The target is a bacterial regulatory protein, or possibly one domain of it: MDMTKQAVKKALKLETDAELARFFGIGRWAVGQWKDEKPIPPLRQFQARDLRPDVFGPPPAKKRRKAA

The starting design is a 94-residue minibinder: SIEPGMSITGVRKPDGSSLFALQVKLSDEEAVLIYARKRDGKVTLLRSERVPADTLVDEVLGRIMAELGIEYRAVEIVPRAELAEVFEEIRALQ

The predicted pose of the binder on its target:
């Protein structure tokens, strides 16, 4: 799934970089560096799934365990 | 509080130590990236390097974790209040 900055804001019903920064617990300047149409950093994709698996689904199993 | 042109993030490892990456913008083209560790309440600067200003500190920390074999699931994200404290500790060491 492409977790672009724009898609994540839409999924969380957030409008501003400041709101998104509060969700991740980071500074607005850091969020401001992310491009709207590009996937957010992989660490933040994992964090978002960990915080809201109801919205984004669980973290990828590939990095935590393999299917037999 | 984290200032404009500065980005800090960190993770807490299972052994209780923490890793941090701090980016400080110098110009439209260049930034300084500072790596630090906190263990037993002590912040240690590991290294710094010049990087392009469009470098994403969150990607850098993730890359370092991958190099060290540290899984995202195995760490906790350091909360904002602690990041602000660590930022001041790093600043005092400069």
């Amino acid at each position: 799934m492409d977790m672009t900055k724009q898609a994540v804001k839409k999924a969380l019903k957030l409008e501003t970089d400041a709101e998104l920064a509060r969700f991740f617990g980071i500074g607005r300047w850091a969020v401001g560096q992310w491009k709207d149409e590009k996937p957010i950093p992989p660490l933040r994709q994992f964090q978002a799934r960990d915080l809201r698996p109801d919205v984004f689904g669980p973290p990828p199993a590939k990095k935590r365990r393999k299917a037999a | 509080s984290i200032e404009p042109g500065m980005s800090i993030t960190g993770v807490r490892k299972p052994d209780g130590s923490s890793l941090f990456a701090l980016q400080v913008k110098l110009s439209d083209e260049e930034a300084v990236l500072i790596y630090a560790r906190k263990r037993d309440g002590k912040v240690t600067l590991l290294r710094s390097e010049r990087v392009p200003a469009d470098t994403l500190v969150d990607e850098v920390l993730g890359r370092i974790m991958a190099e060290l074999g540290i899984e995202y699931r195995a760490v906790e994200i350091v909360p904002r209040a602690e990041l602000a404290e660590v930022f001041e500790e790093i600043r005092a060491l400069q």

All structures and outcomes here are computational predictions, evaluated at the binding interface, rather than measurements.

The first variant carries the binder loop mutations L56P and R73D and ranks far lower than the starting design. Originally, L56 lies against target Q33 and W34, and R73 against target F46. The variant cannot be placed reliably on the target. Proline may distort one loop and aspartate may be too short to cover the aromatic ring from the other, but their effects are not separated.

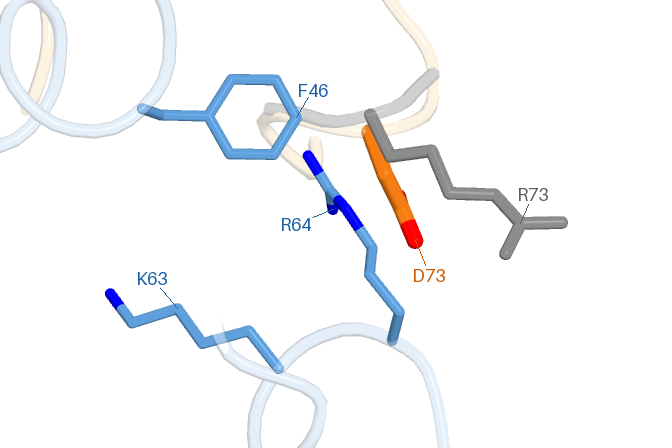
R73D near target F46, K63 and R64, with the variant overlaid on the earlier pose; in close-ups the old side chain is gray, the new one orange and target residues blue. These views use one predicted model apiece and draw its polar contacts as dashes; the text follows the consensus of the predictions, so the two can differ.

With E71P and R80Q, predicted affinity decreases relative to the starting design, which remains the incumbent (the best so far). In the binder's second helix, Q80 still meets target G25 but lacks the arginine's hydrogen bond to the target I26 backbone. Loop position 71 gives up a faint contact with target K63, and binder S7 leaves target A30. Any of these losses could contribute.

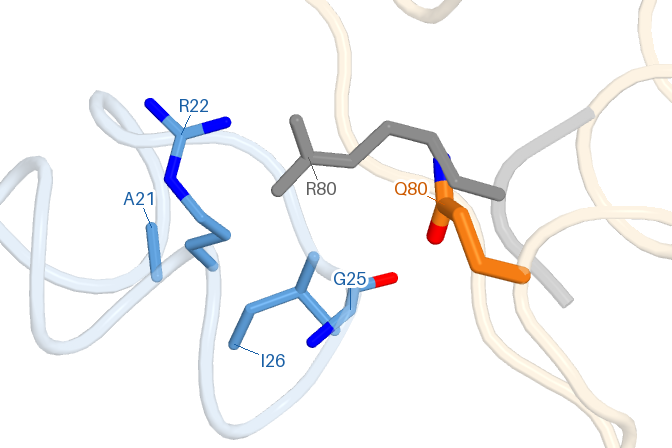
R80Q beside target A21, R22, G25 and I26.

The variant with P4W and T55H scores far below the incumbent. Both original loop residues are peripheral: P4 has no consistent partner, and T55 only grazes target Q33. These contacts do not explain why no dependable binding mode emerges.

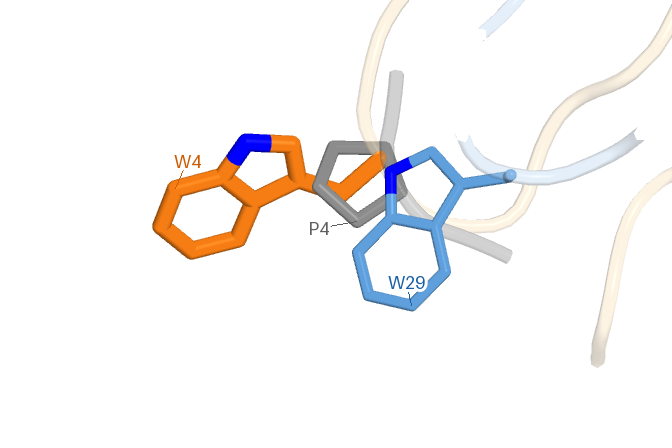
P4W beside target W29.

Combining S7D and K25F makes the design much less likely to bind, by the model. In the incumbent's strands, S7 rests on target A30 and K25 on target W29. The variant's placement is uncertain; a charge beside the alanine or a rigid ring crowding the tryptophan could be responsible.

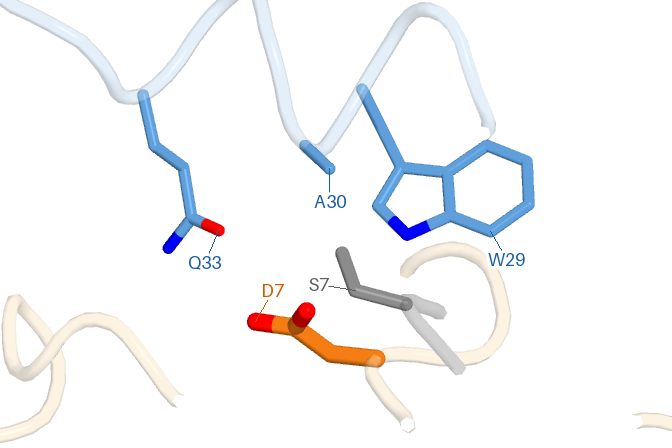
S7D near target W29, A30 and Q33.

A variant bearing V57P and I77W ranks higher and becomes the incumbent. Loop residue W77 keeps the isoleucine's contacts with target L43 and Q47, reaches target F46 and hydrogen-bonds to target D50. An indole plausibly suits this site by pairing a broad nonpolar face with an NH donor, although P57, now brushing target Q33 from the first helix, may also help. Binder M65 and L83 gain contacts with target L43 and I26, respectively, while binder A53 loses its backbone hydrogen bond to target Q33.

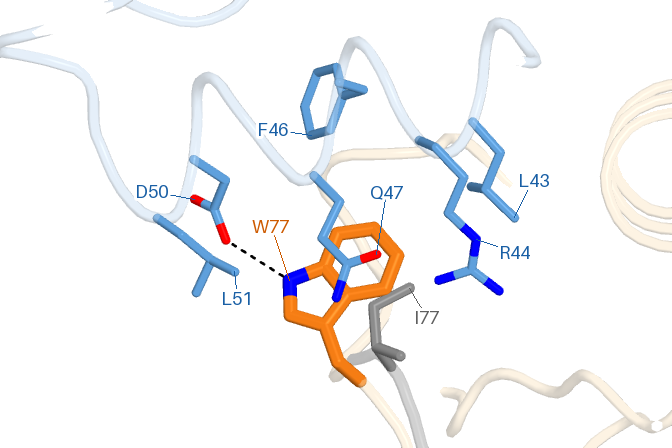
I77W among target L43, R44, F46, Q47, D50 and L51.

Adding P57S and E71Q lowers predicted affinity. Position 71 has no stable partner before or after, and position 57 loses only its light touch on target Q33. Proline may help by stiffening the start of the first helix, but the contacts leave this unresolved.

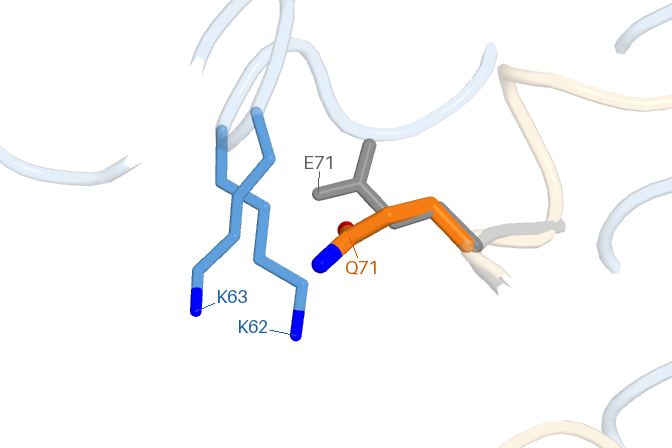
E71Q near target K62 and K63.

The combination of S1T, W77Y and L83P ranks far lower. Y77 retains target L43 and Q47 but loses target F46 and the bond to target D50. P83 leaves target I26 and may disrupt the second helix, where R80 loses its hydrogen bond. Binder S7 also parts from target A30, while position 1 stays outside the interface.

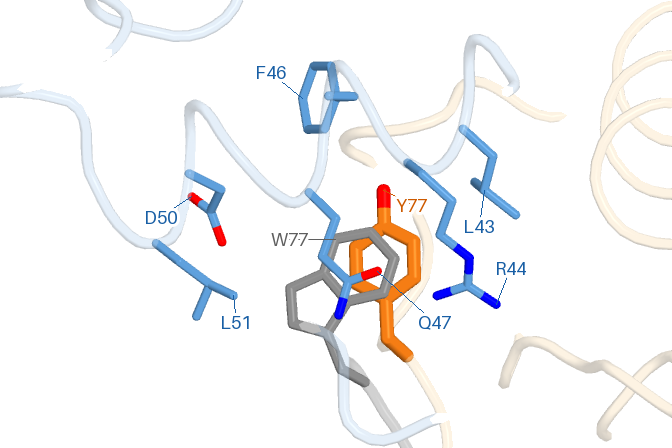
W77Y among target L43, R44, F46, Q47, D50 and L51.

Pairing Y72V with L83P sharply decreases predicted affinity. The incumbent's loop residue Y72 spans target P42, L43 and F46, a nonpolar patch that valine is probably too small to cover. No reliable complex is predicted, and the helical proline may share the blame.

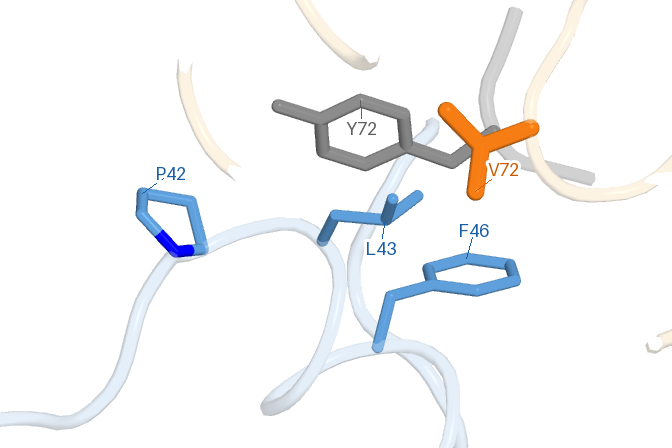
Y72V beside target P42, L43 and F46.

With M65W and E71W, the design scores far below the incumbent. M65 in the first helix normally touches target L43, whereas E71 has no settled partner. The variant has no well-defined placement, perhaps because a bulky tryptophan cannot fit where flexible methionine does.

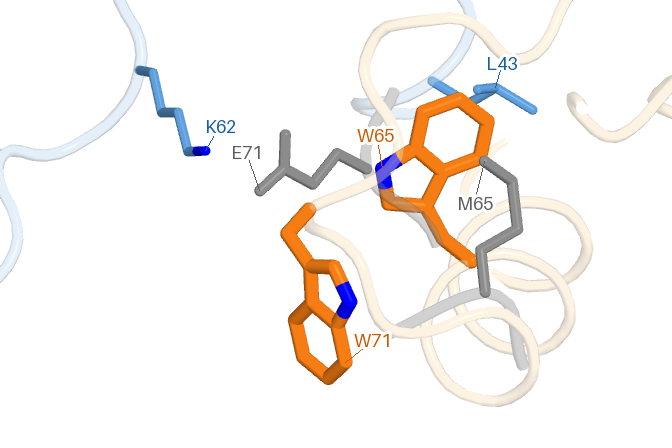
E71W and M65W near target L43 and K62, with the variant overlaid on the earlier pose.

The S7Q, D58H and R73K variant is far less likely to bind, by the model. In the incumbent, first-helix D58 lies against target P41 and forms a salt bridge with target R44, and S7 meets target W29 and A30. R73 contacts target F46 and K62 and hydrogen-bonds to the target backbone at P60 and A61. Removing the acid is a plausible cause, but three sites change and the resulting geometry is uncertain.

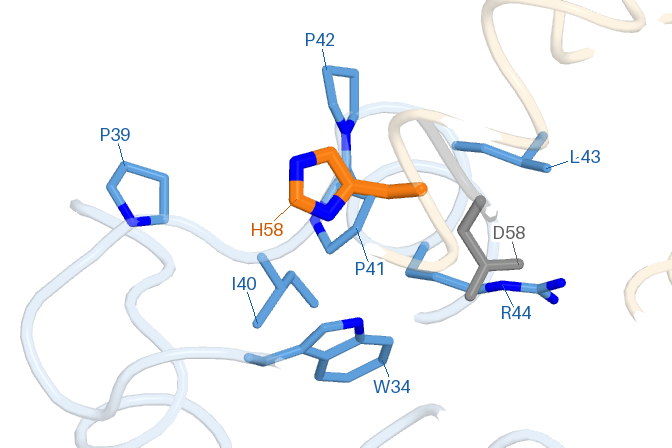
D58H near target W34 and P39 through R44, with the variant overlaid on the earlier pose.

Together, E71P, R80S and L83A rank lower than the incumbent. S80 exchanges the bond to target I26 for a main-chain hydrogen bond with target G25, and A83 no longer reaches target I26. Binder S7 loses target A30, while position 71 remains disengaged. The shorter side chains appear to loosen the second helix's hold on this target loop.

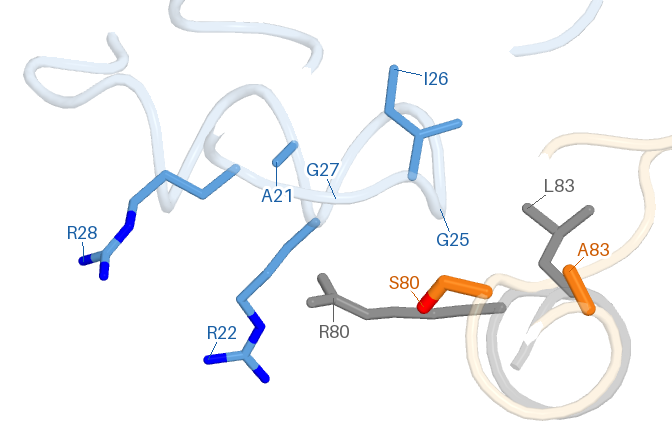
R80S and L83A near target A21, R22 and G25 through R28.

Introducing V11A, R73A and W77F decreases predicted affinity. F77 keeps target L43 and Q47, but misses target F46 and has no donor for target D50. A73 retains only target F46, and first-strand A11 loses a marginal contact with target L43. Binder R80 gains a main-chain bond with target G25, apparently too little to offset these changes and the loss of binder T55's bond to target Q33 and binder M65's contact with target L43.

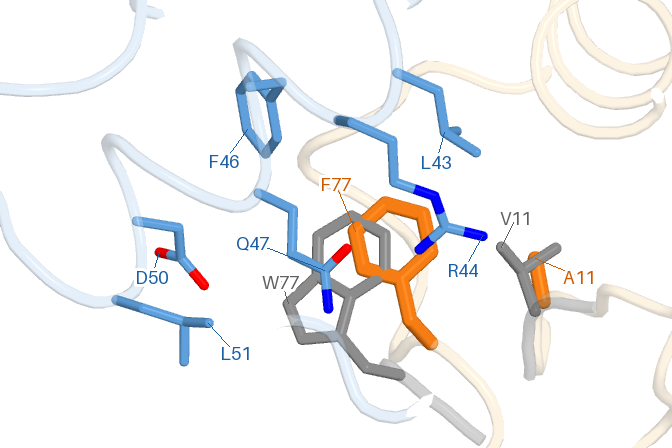
W77F and V11A near target L43, R44, F46, Q47, D50 and L51.

A variant with D58S and M65R ranks far lower. It removes the acidic partner of target R44 and puts a positive charge where methionine meets nonpolar target L43. Either change could explain why the binder finds no convincing position.

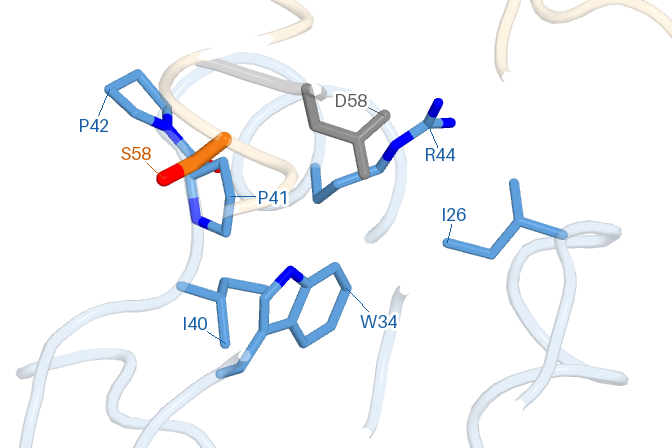
D58S near target I26, W34, P41 and R44, with the variant overlaid on the earlier pose.

The E49L and R73E variant scores below the incumbent. Strand position 49 stays clear of the target. E73 keeps target F46 but loses target K62 and the bonds to the target P60 and A61 backbone, consistent with a carboxylate being unable to donate them. Binder R80 also loses its bond to target I26.

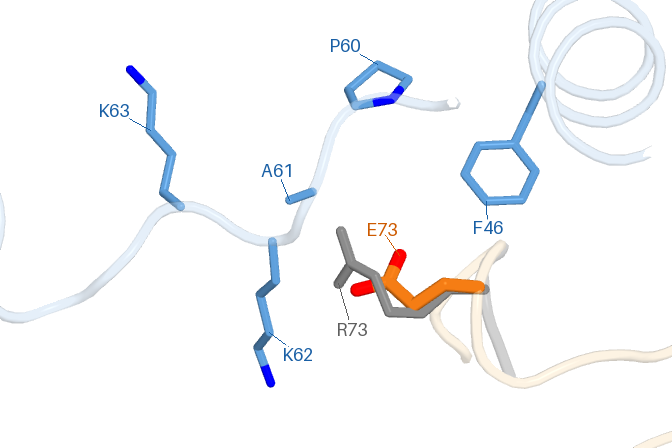
R73E near target F46 and P60 through K63.

With I2E and P79S, predicted affinity increases, and both loop mutations are carried forward. Neither original residue engages the target consistently, whereas E2 lightly touches target R28 and S79 target G25. Attraction between glutamate and arginine may help, but such faint contacts explain little.

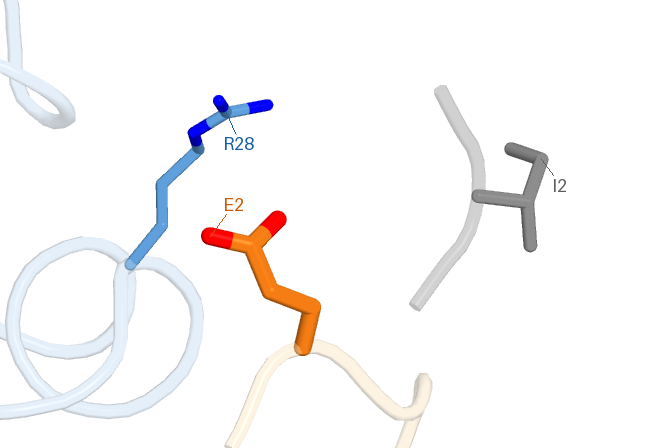
I2E beside target R28, with the old binder overlaid on the new pose.

The A53V, L83V and E88R variant ranks about level with the new incumbent and is not retained. The backbone of loop residue V53 bonds to target Q33, and binder S7, I8 and G10 gain hydrogen bonds to target W29, G27 and R44, respectively. V83, however, only skims target G25 through G27, and this looser packing may offset the gains. Helical position 88 remains away from the target.

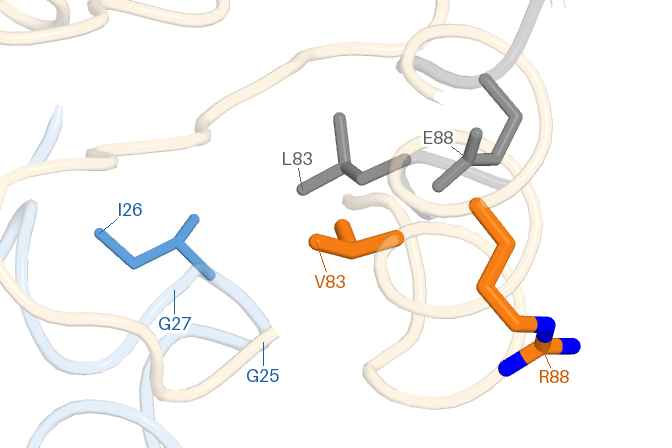
L83V and E88R, shown with target G25, I26 and G27.

Combining L56P and V78I leaves the design less likely to bind, by the model. P56 keeps target W34 but loses target Q33, and binder R73 slips off target K62. Loop position 78 grazes target G25 either way, making proline the likelier cause.

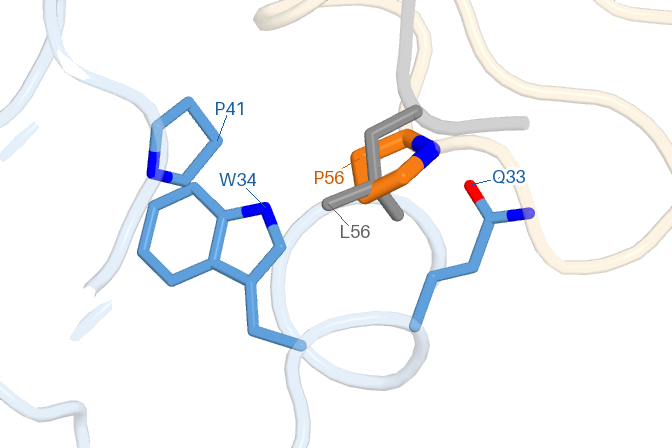
L56P near target Q33, W34 and P41.

The G5D, L61H and L83Y variant scores far below the incumbent. Beforehand, loop residue G5 brushes target W29, and helical L61 and L83 sit against target L43 and I26, respectively. Added polarity or bulk at these nonpolar sites may be poorly tolerated, though the predicted complex is too uncertain to show where.

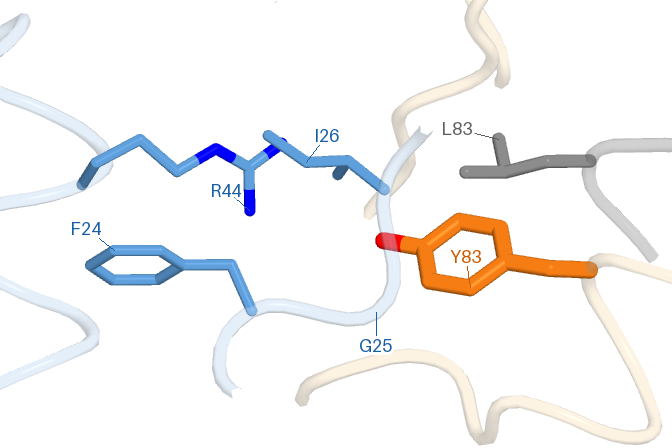
L83Y near target F24, G25, I26 and R44.

With R73S, R80L and L83V, the design ranks higher and replaces the incumbent. S73 gives up target F46, keeps target K62 and hydrogen-bonds to the target backbone at A61 instead of P60. Position 80 shifts from target G25 to R22, while V83 holds target I26. In the first strand, binder S7 and I8 gain bonds to the backbone of target W29 and G27, and binder T9 meets target I26, although binder M65 leaves target L43. Smaller side chains may let the strand settle closer, but no single mutation can be credited.

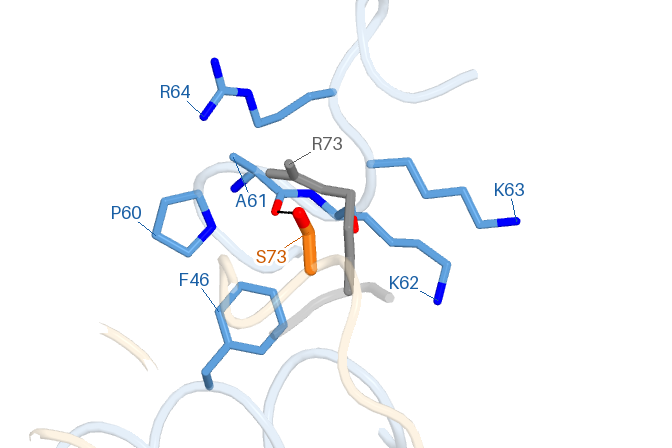
R73S near target F46 and P60 through R64.

This variant is the best overall and ranks far higher than the start, carrying I2E, V57P, R73S, I77W, P79S, R80L and L83V: SEEPGMSITGVRKPDGSSLFALQVKLSDEEAVLIYARKRDGKVTLLRSERVPADTLPDEVLGRIMAELGIEYSAVEWVSLAEVAEVFEEIRALQ

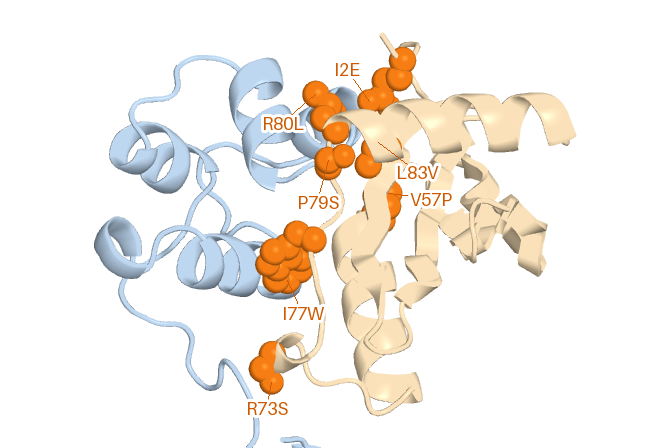
The final complex, with the target pale blue, the binder pale orange and side chains that differ from the start as orange spheres.

The predictions favor a binder that covers the target surface around L43 and F46 with large aromatic side chains: tyrosine at 72 and tryptophan at 77, which also donates a hydrogen bond to target D50. They favor aspartate at 58 opposite target R44, leucine at 56 against target Q33 and W34, and proline at 57. Binder residues 7 through 10, including a small serine at 7, supply hydrogen bonds to target G27, W29, Q33 and R44. The best design also has a hydrogen-bond donor at 73, leucine at 80 against target R22 and a medium-sized aliphatic residue at 83 against target I26.

The predictions disfavor variants with smaller side chains at 72 or 77, no acid at 58, an acid at 73, proline at 56 or 83, or bulkier or charged replacements at 7, 61 and 65. Because every variant combines mutations, each of these preferences remains an inference.